Fitting a minibinder to a Haemophilus LysM domain

How can a small helical protein grip a surface that is partly oily, partly polar and partly charged? Covering nonpolar atoms is favorable, but polar groups that lose their water need new partners. This site, on a LysM peptidoglycan-binding domain-containing protein from Haemophilus, presents all three kinds of chemistry. Every structure here is modeled, so each effect on binding is a prediction rather than a measurement.

Target sequence: MCIRDRNSSVNNINKNLKKEKNTQTNNQKNIIPLYHKVTKNQTLYAISREYNIPVNILLSLNPHLKNGKVITGQKIRLREK

Starting binder, 68 residues: SMAVREFEAAFRRYLASGTEQDFDNAMTVVAVHPRNQRAMLRLLERRYGSDGSRPARRMRRDVRRMLQ

Co-folded model of the target and the binder:
Amino acid sequence: MCIRDRNSSVNNINKNLKKEKNTQTNNQKNIIPLYHKVTKNQTLYAISREYNIPVNILLSLNPHLKNGKVITGQKIRLREK
Amino acid sequence: SMAVREFEAAFRRYLASGTEQDFDNAMTVVAVHPRNQRAMLRLLERRYGSDGSRPARRMRRDVRRMLQ
Repeated sequence: MCIRDRNSSVNNINKNLKKEKNTQTNNQKNIIPLYHKVTKNQTLYAISREYNIPVNILLSLNPHLKNGKVITGQKIRLREK
Repeated sequence: SMAVREFEAAFRRYLASGTEQDFDNAMTVVAVHPRNQRAMLRLLERRYGSDGSRPARRMRRDVRRMLQ
């Protein structure tokens, strides 16, 4: 009776064209708030990645940003109501 | 162009530091200048294409992805 089974070690090394395979399933990341408060040293690109919102969309929602500059404590609109 | 010079300055800071903050700063410059993104990629490929360092490889890859 042979119950010894090993690993199937070749399960995922070969298929990693997933440029965005890792969508966060964290509750915070899946619920997009109306605003995001900029944290220390955070950039608009980092906010874009955190919420998976393209920078051009963030710029259209926040028309007073100049060249994408944000400052700590600033509230960045992430969506329409 | 000014946008390409701004990008190169931000990218060179990332080359020197390797930090996520400097990477994000450089990518922000790319993202907010869509009309200059091809020129920024050309600069990376022509001036830094032989740079095999992890920061340089990452920057070339991620800017290419943004253009796709």

The target offers Leu44, Tyr45, Ala46, Arg49 and Val55 on helices, and Asn41, Thr43, Asn67, Gly68 and Lys69 on loops. The binder meets it mainly through helix 2. Each trial makes replacements in the current lead, the best binder so far, which is initially the starting design.

Problem: Compare Q21N with the starting design: which is predicted to bind more tightly?

Solution: The Q21N variant, by far, and it becomes the current lead. Gln21, on binder helix 2, rests against target Asn41, whereas Asn21 hydrogen-bonds to that residue's backbone. The shorter side chain plausibly positions its amide better in this pose.

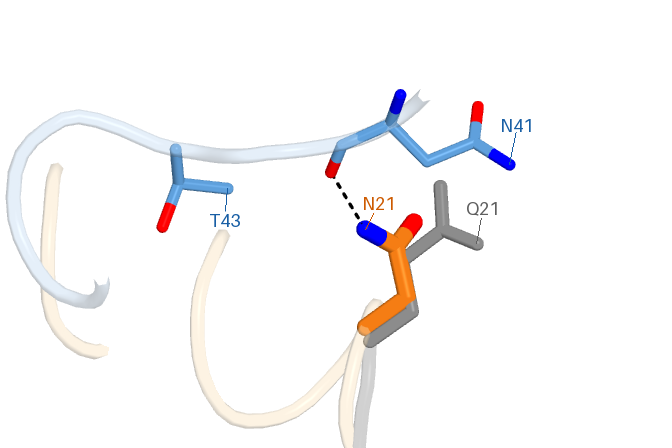
Q21N beside target Asn41 and Thr43, with the old side chain gray, the new one orange and target residues blue. Only one of the repeated predictions is pictured each time, with dashes for its possible hydrogen bonds; the text follows the consensus of the predictions, so the two can differ.

Problem: A colleague expects M66Q to weaken binding. Do the predictions agree?

Solution: No, predicted binding is comparable, and the lead stays. Met66, on binder helix 4, packs against target Tyr45, which the more polar glutamine only grazes. This contact seems dispensable.

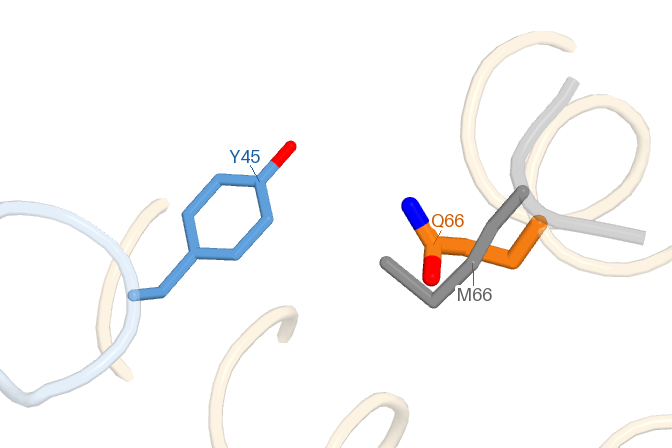
M66Q beside target Tyr45.

Problem: Does N21T/V32H/H33L make a better or a worse binder in the model?

Solution: A far worse one by prediction, so it is dropped. In the lead, binder Asn21 bonds to target Asn41, Val32 nestles against target Leu59 and Asn67, and loop residue His33 brushes target Asn67. The variant has no reliable pose. Losing the amide or forcing a polar ring into valine's space could hurt, but these effects cannot be separated.

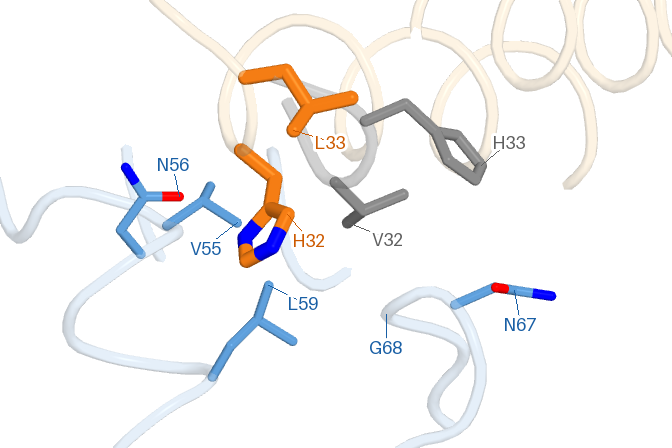
V32H and H33L near target Val55, Leu59 and Asn67.

Problem: Does D24L/M27D/H33T strengthen predicted binding?

Solution: No, predicted binding is much weaker, and the lead stands. Binder Asp24 had touched target Thr43 and formed a salt bridge with target Arg49, while binder Met27 lay against target Tyr45. No convincing complex emerges. Leucine cannot pair with arginine, and aspartate is costly to bury against a ring; either may contribute, as may the loop replacement.

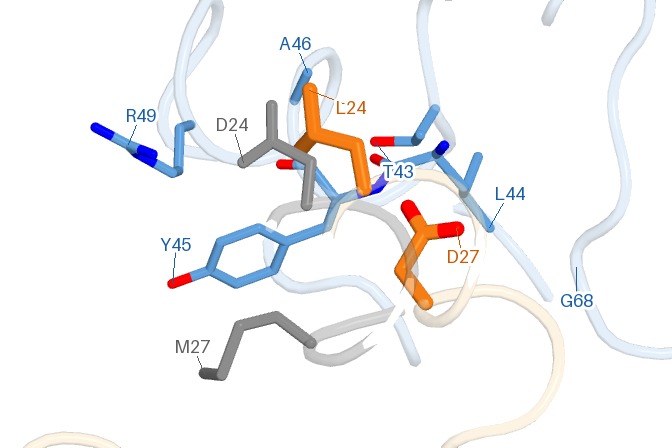
D24L and M27D, overlaid on the lead's pose, near target Thr43, Tyr45 and Arg49.

Problem: Which is expected to bind more tightly, T28N or the current lead?

Solution: T28N is predicted to, and it takes over. Thr28, on binder helix 2, hydrogen-bonds to the backbone of target Tyr45. Asn28 bonds to the backbones of both target Leu44 and Tyr45 and packs against target Thr43 and Tyr45, so its longer reach probably suits this stretch. Binder Val32 gains target Gly68 and loses target Leu59, binder Asp24 leaves target Thr43, and binder Asn21 gives up its backbone bond.

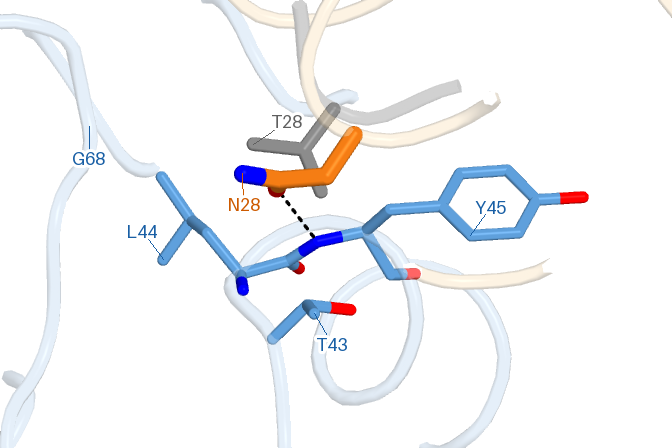
T28N among target Thr43, Leu44, Tyr45 and Gly68.

Problem: Is it true that V30F binds more poorly in the model?

Solution: No, the predictions are similar, so it is not adopted. Although on binder helix 2, neither Val30 nor Phe30 steadily touches the target. Binder Met66 slips off target Tyr45, again without evident cost.

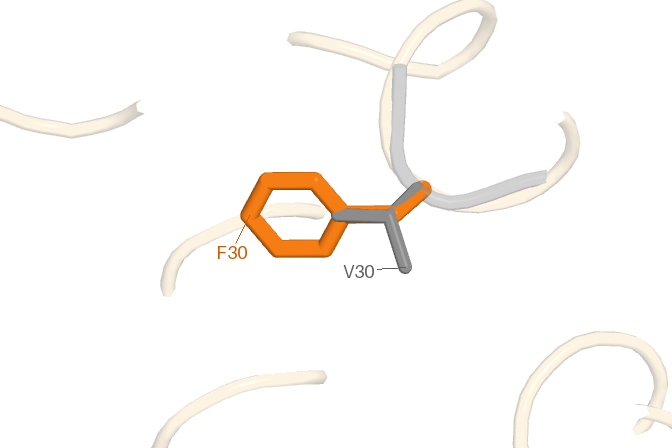
V30F, with no target residue close enough to show.

Problem: Would you expect L41F to make a better or a worse binder?

Solution: Neither; predicted binding holds level and the lead remains. Binder position 41, on helix 3, makes no lasting target contact as leucine or phenylalanine.

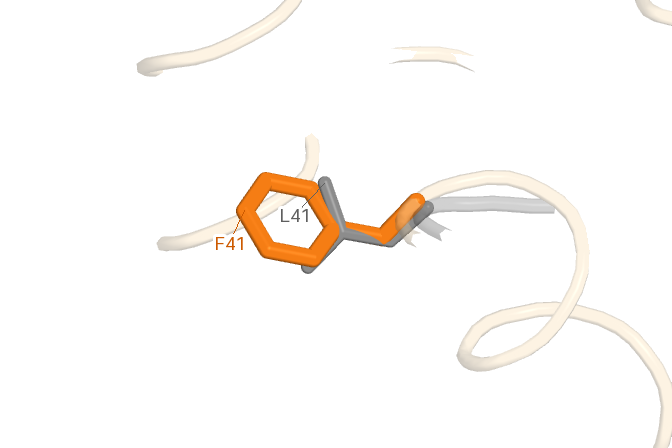
L41F, with no target residue in view.

Problem: Does N21R tighten modeled binding?

Solution: No, it stays about the same in the model, and Asn21 is kept. That binder residue now barely reaches target Asn41. Arginine packs against it and forms a hydrogen bond, but immobilizing a long, well-hydrated side chain may cancel the benefit.

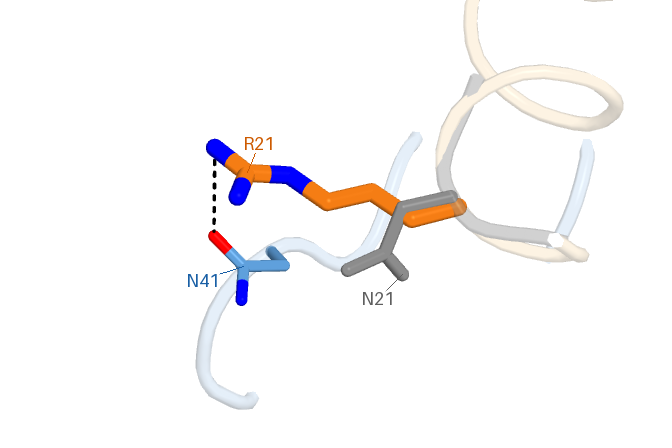
N21R beside target Asn41.

Problem: Set H33F against the current lead: which do the predictions favor?

Solution: Neither, so the lead is unchanged. In the binder's loop, His33 skims target Asn67 and Phe33 packs against it. A polar amide probably offers a nonpolar ring little reward.

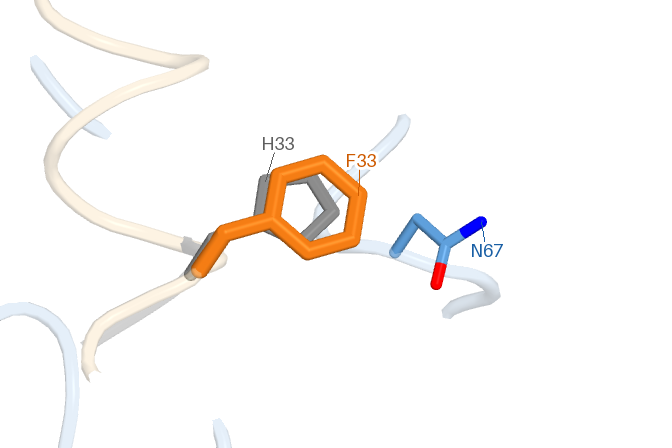
H33F beside target Asn67.

Problem: A colleague suspects that D24E/M27Y/V32Y binds more poorly. What does the model say?

Solution: It predicts far poorer binding, and the variant is discarded. The lead uses Asp24 to pair with target Arg49, Met27 to cover target Tyr45, and Val32 to touch target Asn67 and Gly68. The variant finds no dependable pose. Charge is preserved but every replacement is larger, which suggests crowding without identifying a culprit.

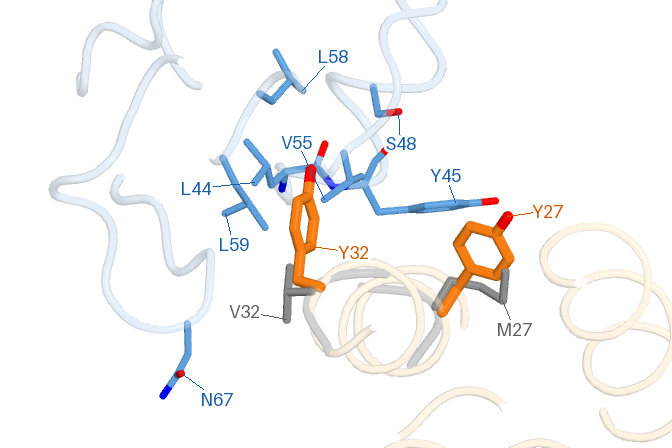
M27Y and V32Y, overlaid on the lead's pose, near target Tyr45, Val55 and Asn67.

Problem: Is V30F/A56Y/D62E predicted to be a better or a worse binder?

Solution: A better one by prediction, and all three replacements carry forward. Binder positions 30 and 56 have no steady target contact before or after, and V30F alone made little difference. On binder helix 4, Asp62 also lacked contact, but Glu62 packs against and hydrogen-bonds to target Tyr45 and forms a salt bridge with target Arg49. Binder Phe23 and Asp24 also settle against that tyrosine, though binder Arg65 approaches the like-charged target Arg49. Glutamate's extra reach is a plausible explanation, but D62E is never tested apart from A56Y.

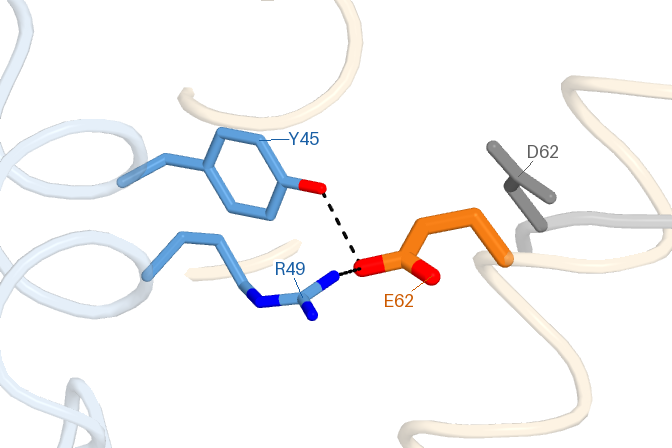
D62E beside target Tyr45 and Arg49.

Problem: Does D51Q strengthen binding in the model?

Solution: No, predicted binding is similar, and the lead holds. The replacement removes a charge from binder helix 3, where neither side chain engages the target.

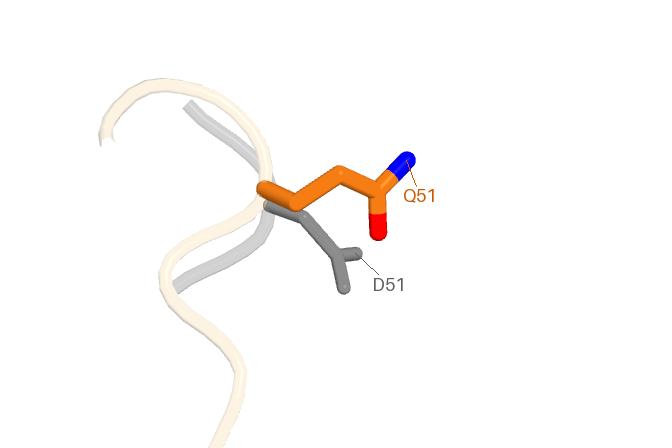
D51Q, with no target residue nearby.

Problem: Between D24H/N25T/V32F and the current lead, which is predicted to hold the target more tightly?

Solution: The lead, by a wide margin, so it stays. Its Asp24 rests on target Tyr45, its Asn25 grazes target Thr43, and its Val32 fits against target Asn67 and Gly68. The variant cannot be placed with confidence. Rings at binder positions 24 and 32 may be too bulky, though no replacement is isolated.

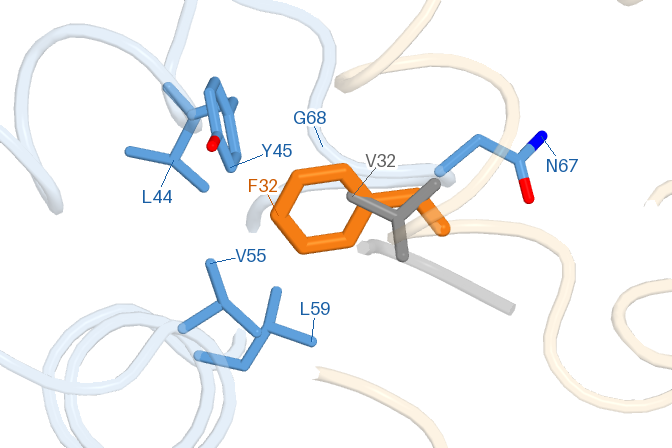
V32F near target Val55, Leu59, Asn67 and Gly68.

Problem: Would a colleague be justified in expecting M2F to weaken binding?

Solution: No, modeled binding is comparable, and the lead is retained. On binder helix 1, neither Met2 nor Phe2 keeps contact with the target.

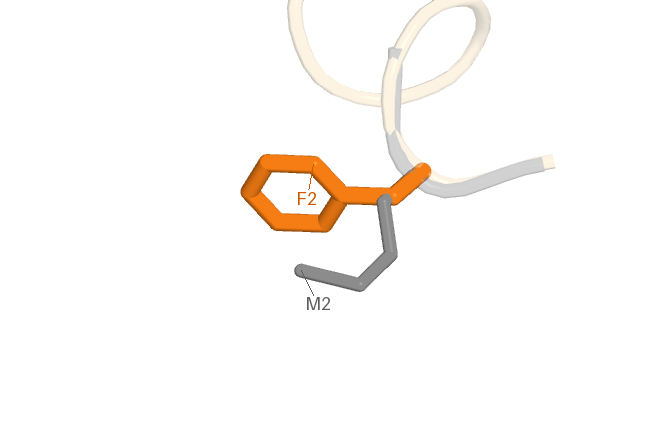
M2F, with no target residue within range.

Problem: For better or worse, how does R42D change predicted binding?

Solution: The prediction hardly moves, so Arg42 stays. This charge reversal on binder helix 3 has no target partner before or after. Binder Val32 loses touch with target Gly68, apparently harmlessly.

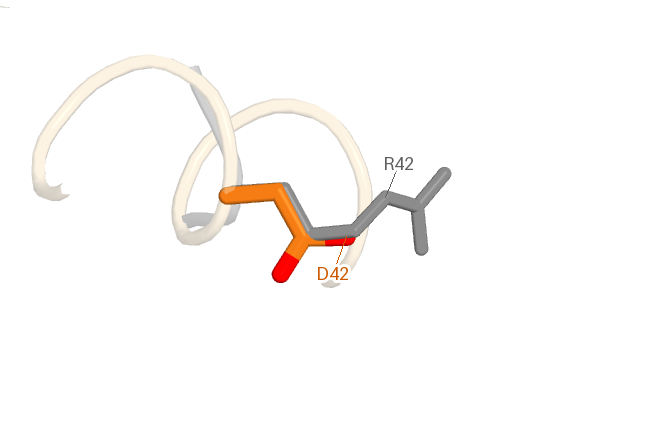
R42D, with no target residue close by.

Problem: Does combining M2F/L41F/D51Q strengthen modeled binding?

Solution: No, the prediction is much the same, and none is kept. These binder positions stay out of steady contact with the target, together as they did separately.

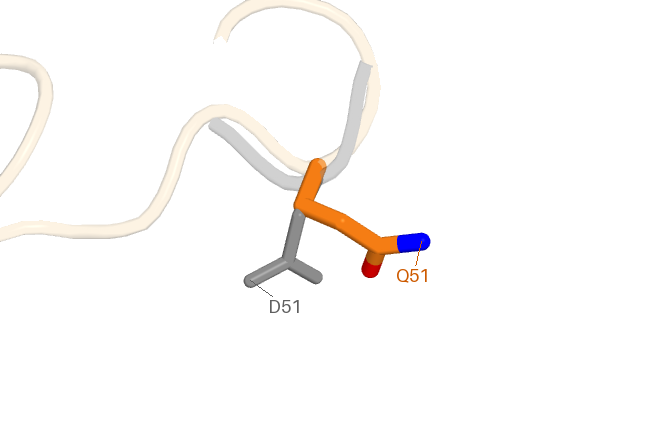
D51Q in the combined variant, with no target residue in view.

Problem: Compare L41F, now made in the newer lead, with that lead: which is expected to bind more tightly?

Solution: They look equivalent in the model, so Leu41 remains. The binder's larger ring still finds no target surface to cover.

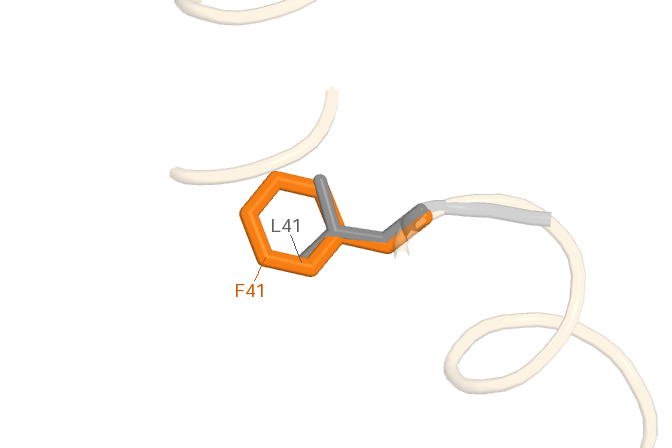
L41F in the newer lead, with no target residue nearby.

Problem: Is N36D, as a colleague supposes, a poorer binder in the model?

Solution: No, predicted binding is comparable, and the lead persists. Neither the amide nor the acid on binder helix 3 engages the target, although binder Val32 again parts from target Gly68.

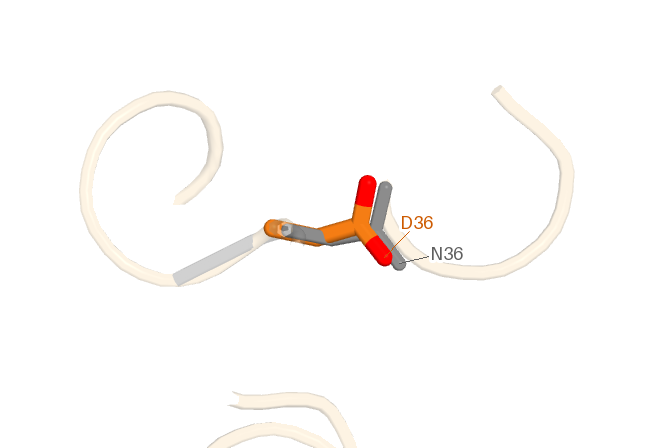
N36D, with no target residue close enough to show.

Problem: Should we expect a better or a worse binder from N25Q?

Solution: Neither; the predictions are alike, and Asn25 is kept. On binder helix 2, Asn25 brushes target Thr43, while Gln25 brushes target Asn41 as well and binder Asn21 packs against that residue. Such glancing contacts seem too light to matter.

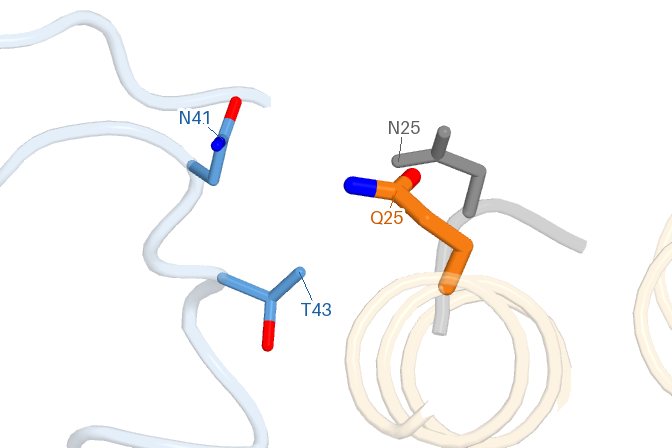
N25Q beside target Asn41 and Thr43.

The best design overall carries Q21N/T28N/V30F/A56Y/D62E. It has a confidently modeled interface and is predicted to bind far better than the start.

Final binder: SMAVREFEAAFRRYLASGTENDFDNAMNVFAVHPRNQRAMLRLLERRYGSDGSRPYRRMRREVRRMLQ

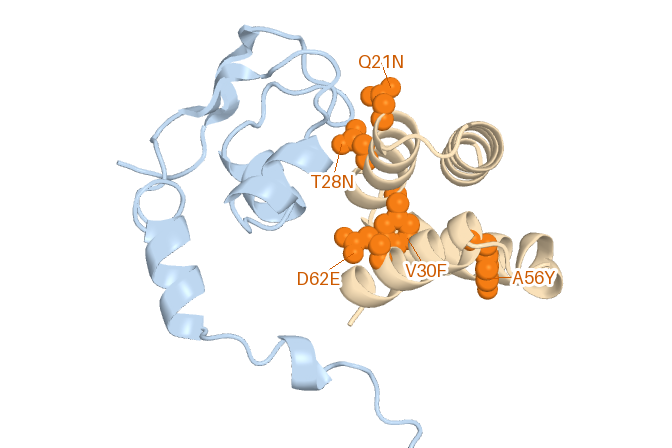
The final complex, with the target pale blue, the binder pale orange and side chains that differ from the start as orange spheres.

The predictions favor a binder that surrounds target Tyr45, here with Phe23, Asp24, Met27, Asn28, Glu62 and, less critically, Met66. Asparagine suits binder position 28, where it bonds to the backbone of target Leu44 and Tyr45. At binder position 21 it improves on glutamine, although its backbone bond later fades and arginine then does about as well. Glutamate at binder position 62 links target Tyr45 and Arg49, with the caution that its benefit appears only in combination.

Small nonpolar side chains complete the fit, with binder Ala31 against target Val55 and binder Val32 against target Asn67 and Gly68. The predictions discourage changing several interface residues at once, especially in combinations that put a ring at binder position 32 or replace binder Asp24 or Met27, although none of those replacements is tested alone. Adding bulk or altering charge away from the interface brings no predicted gain on its own.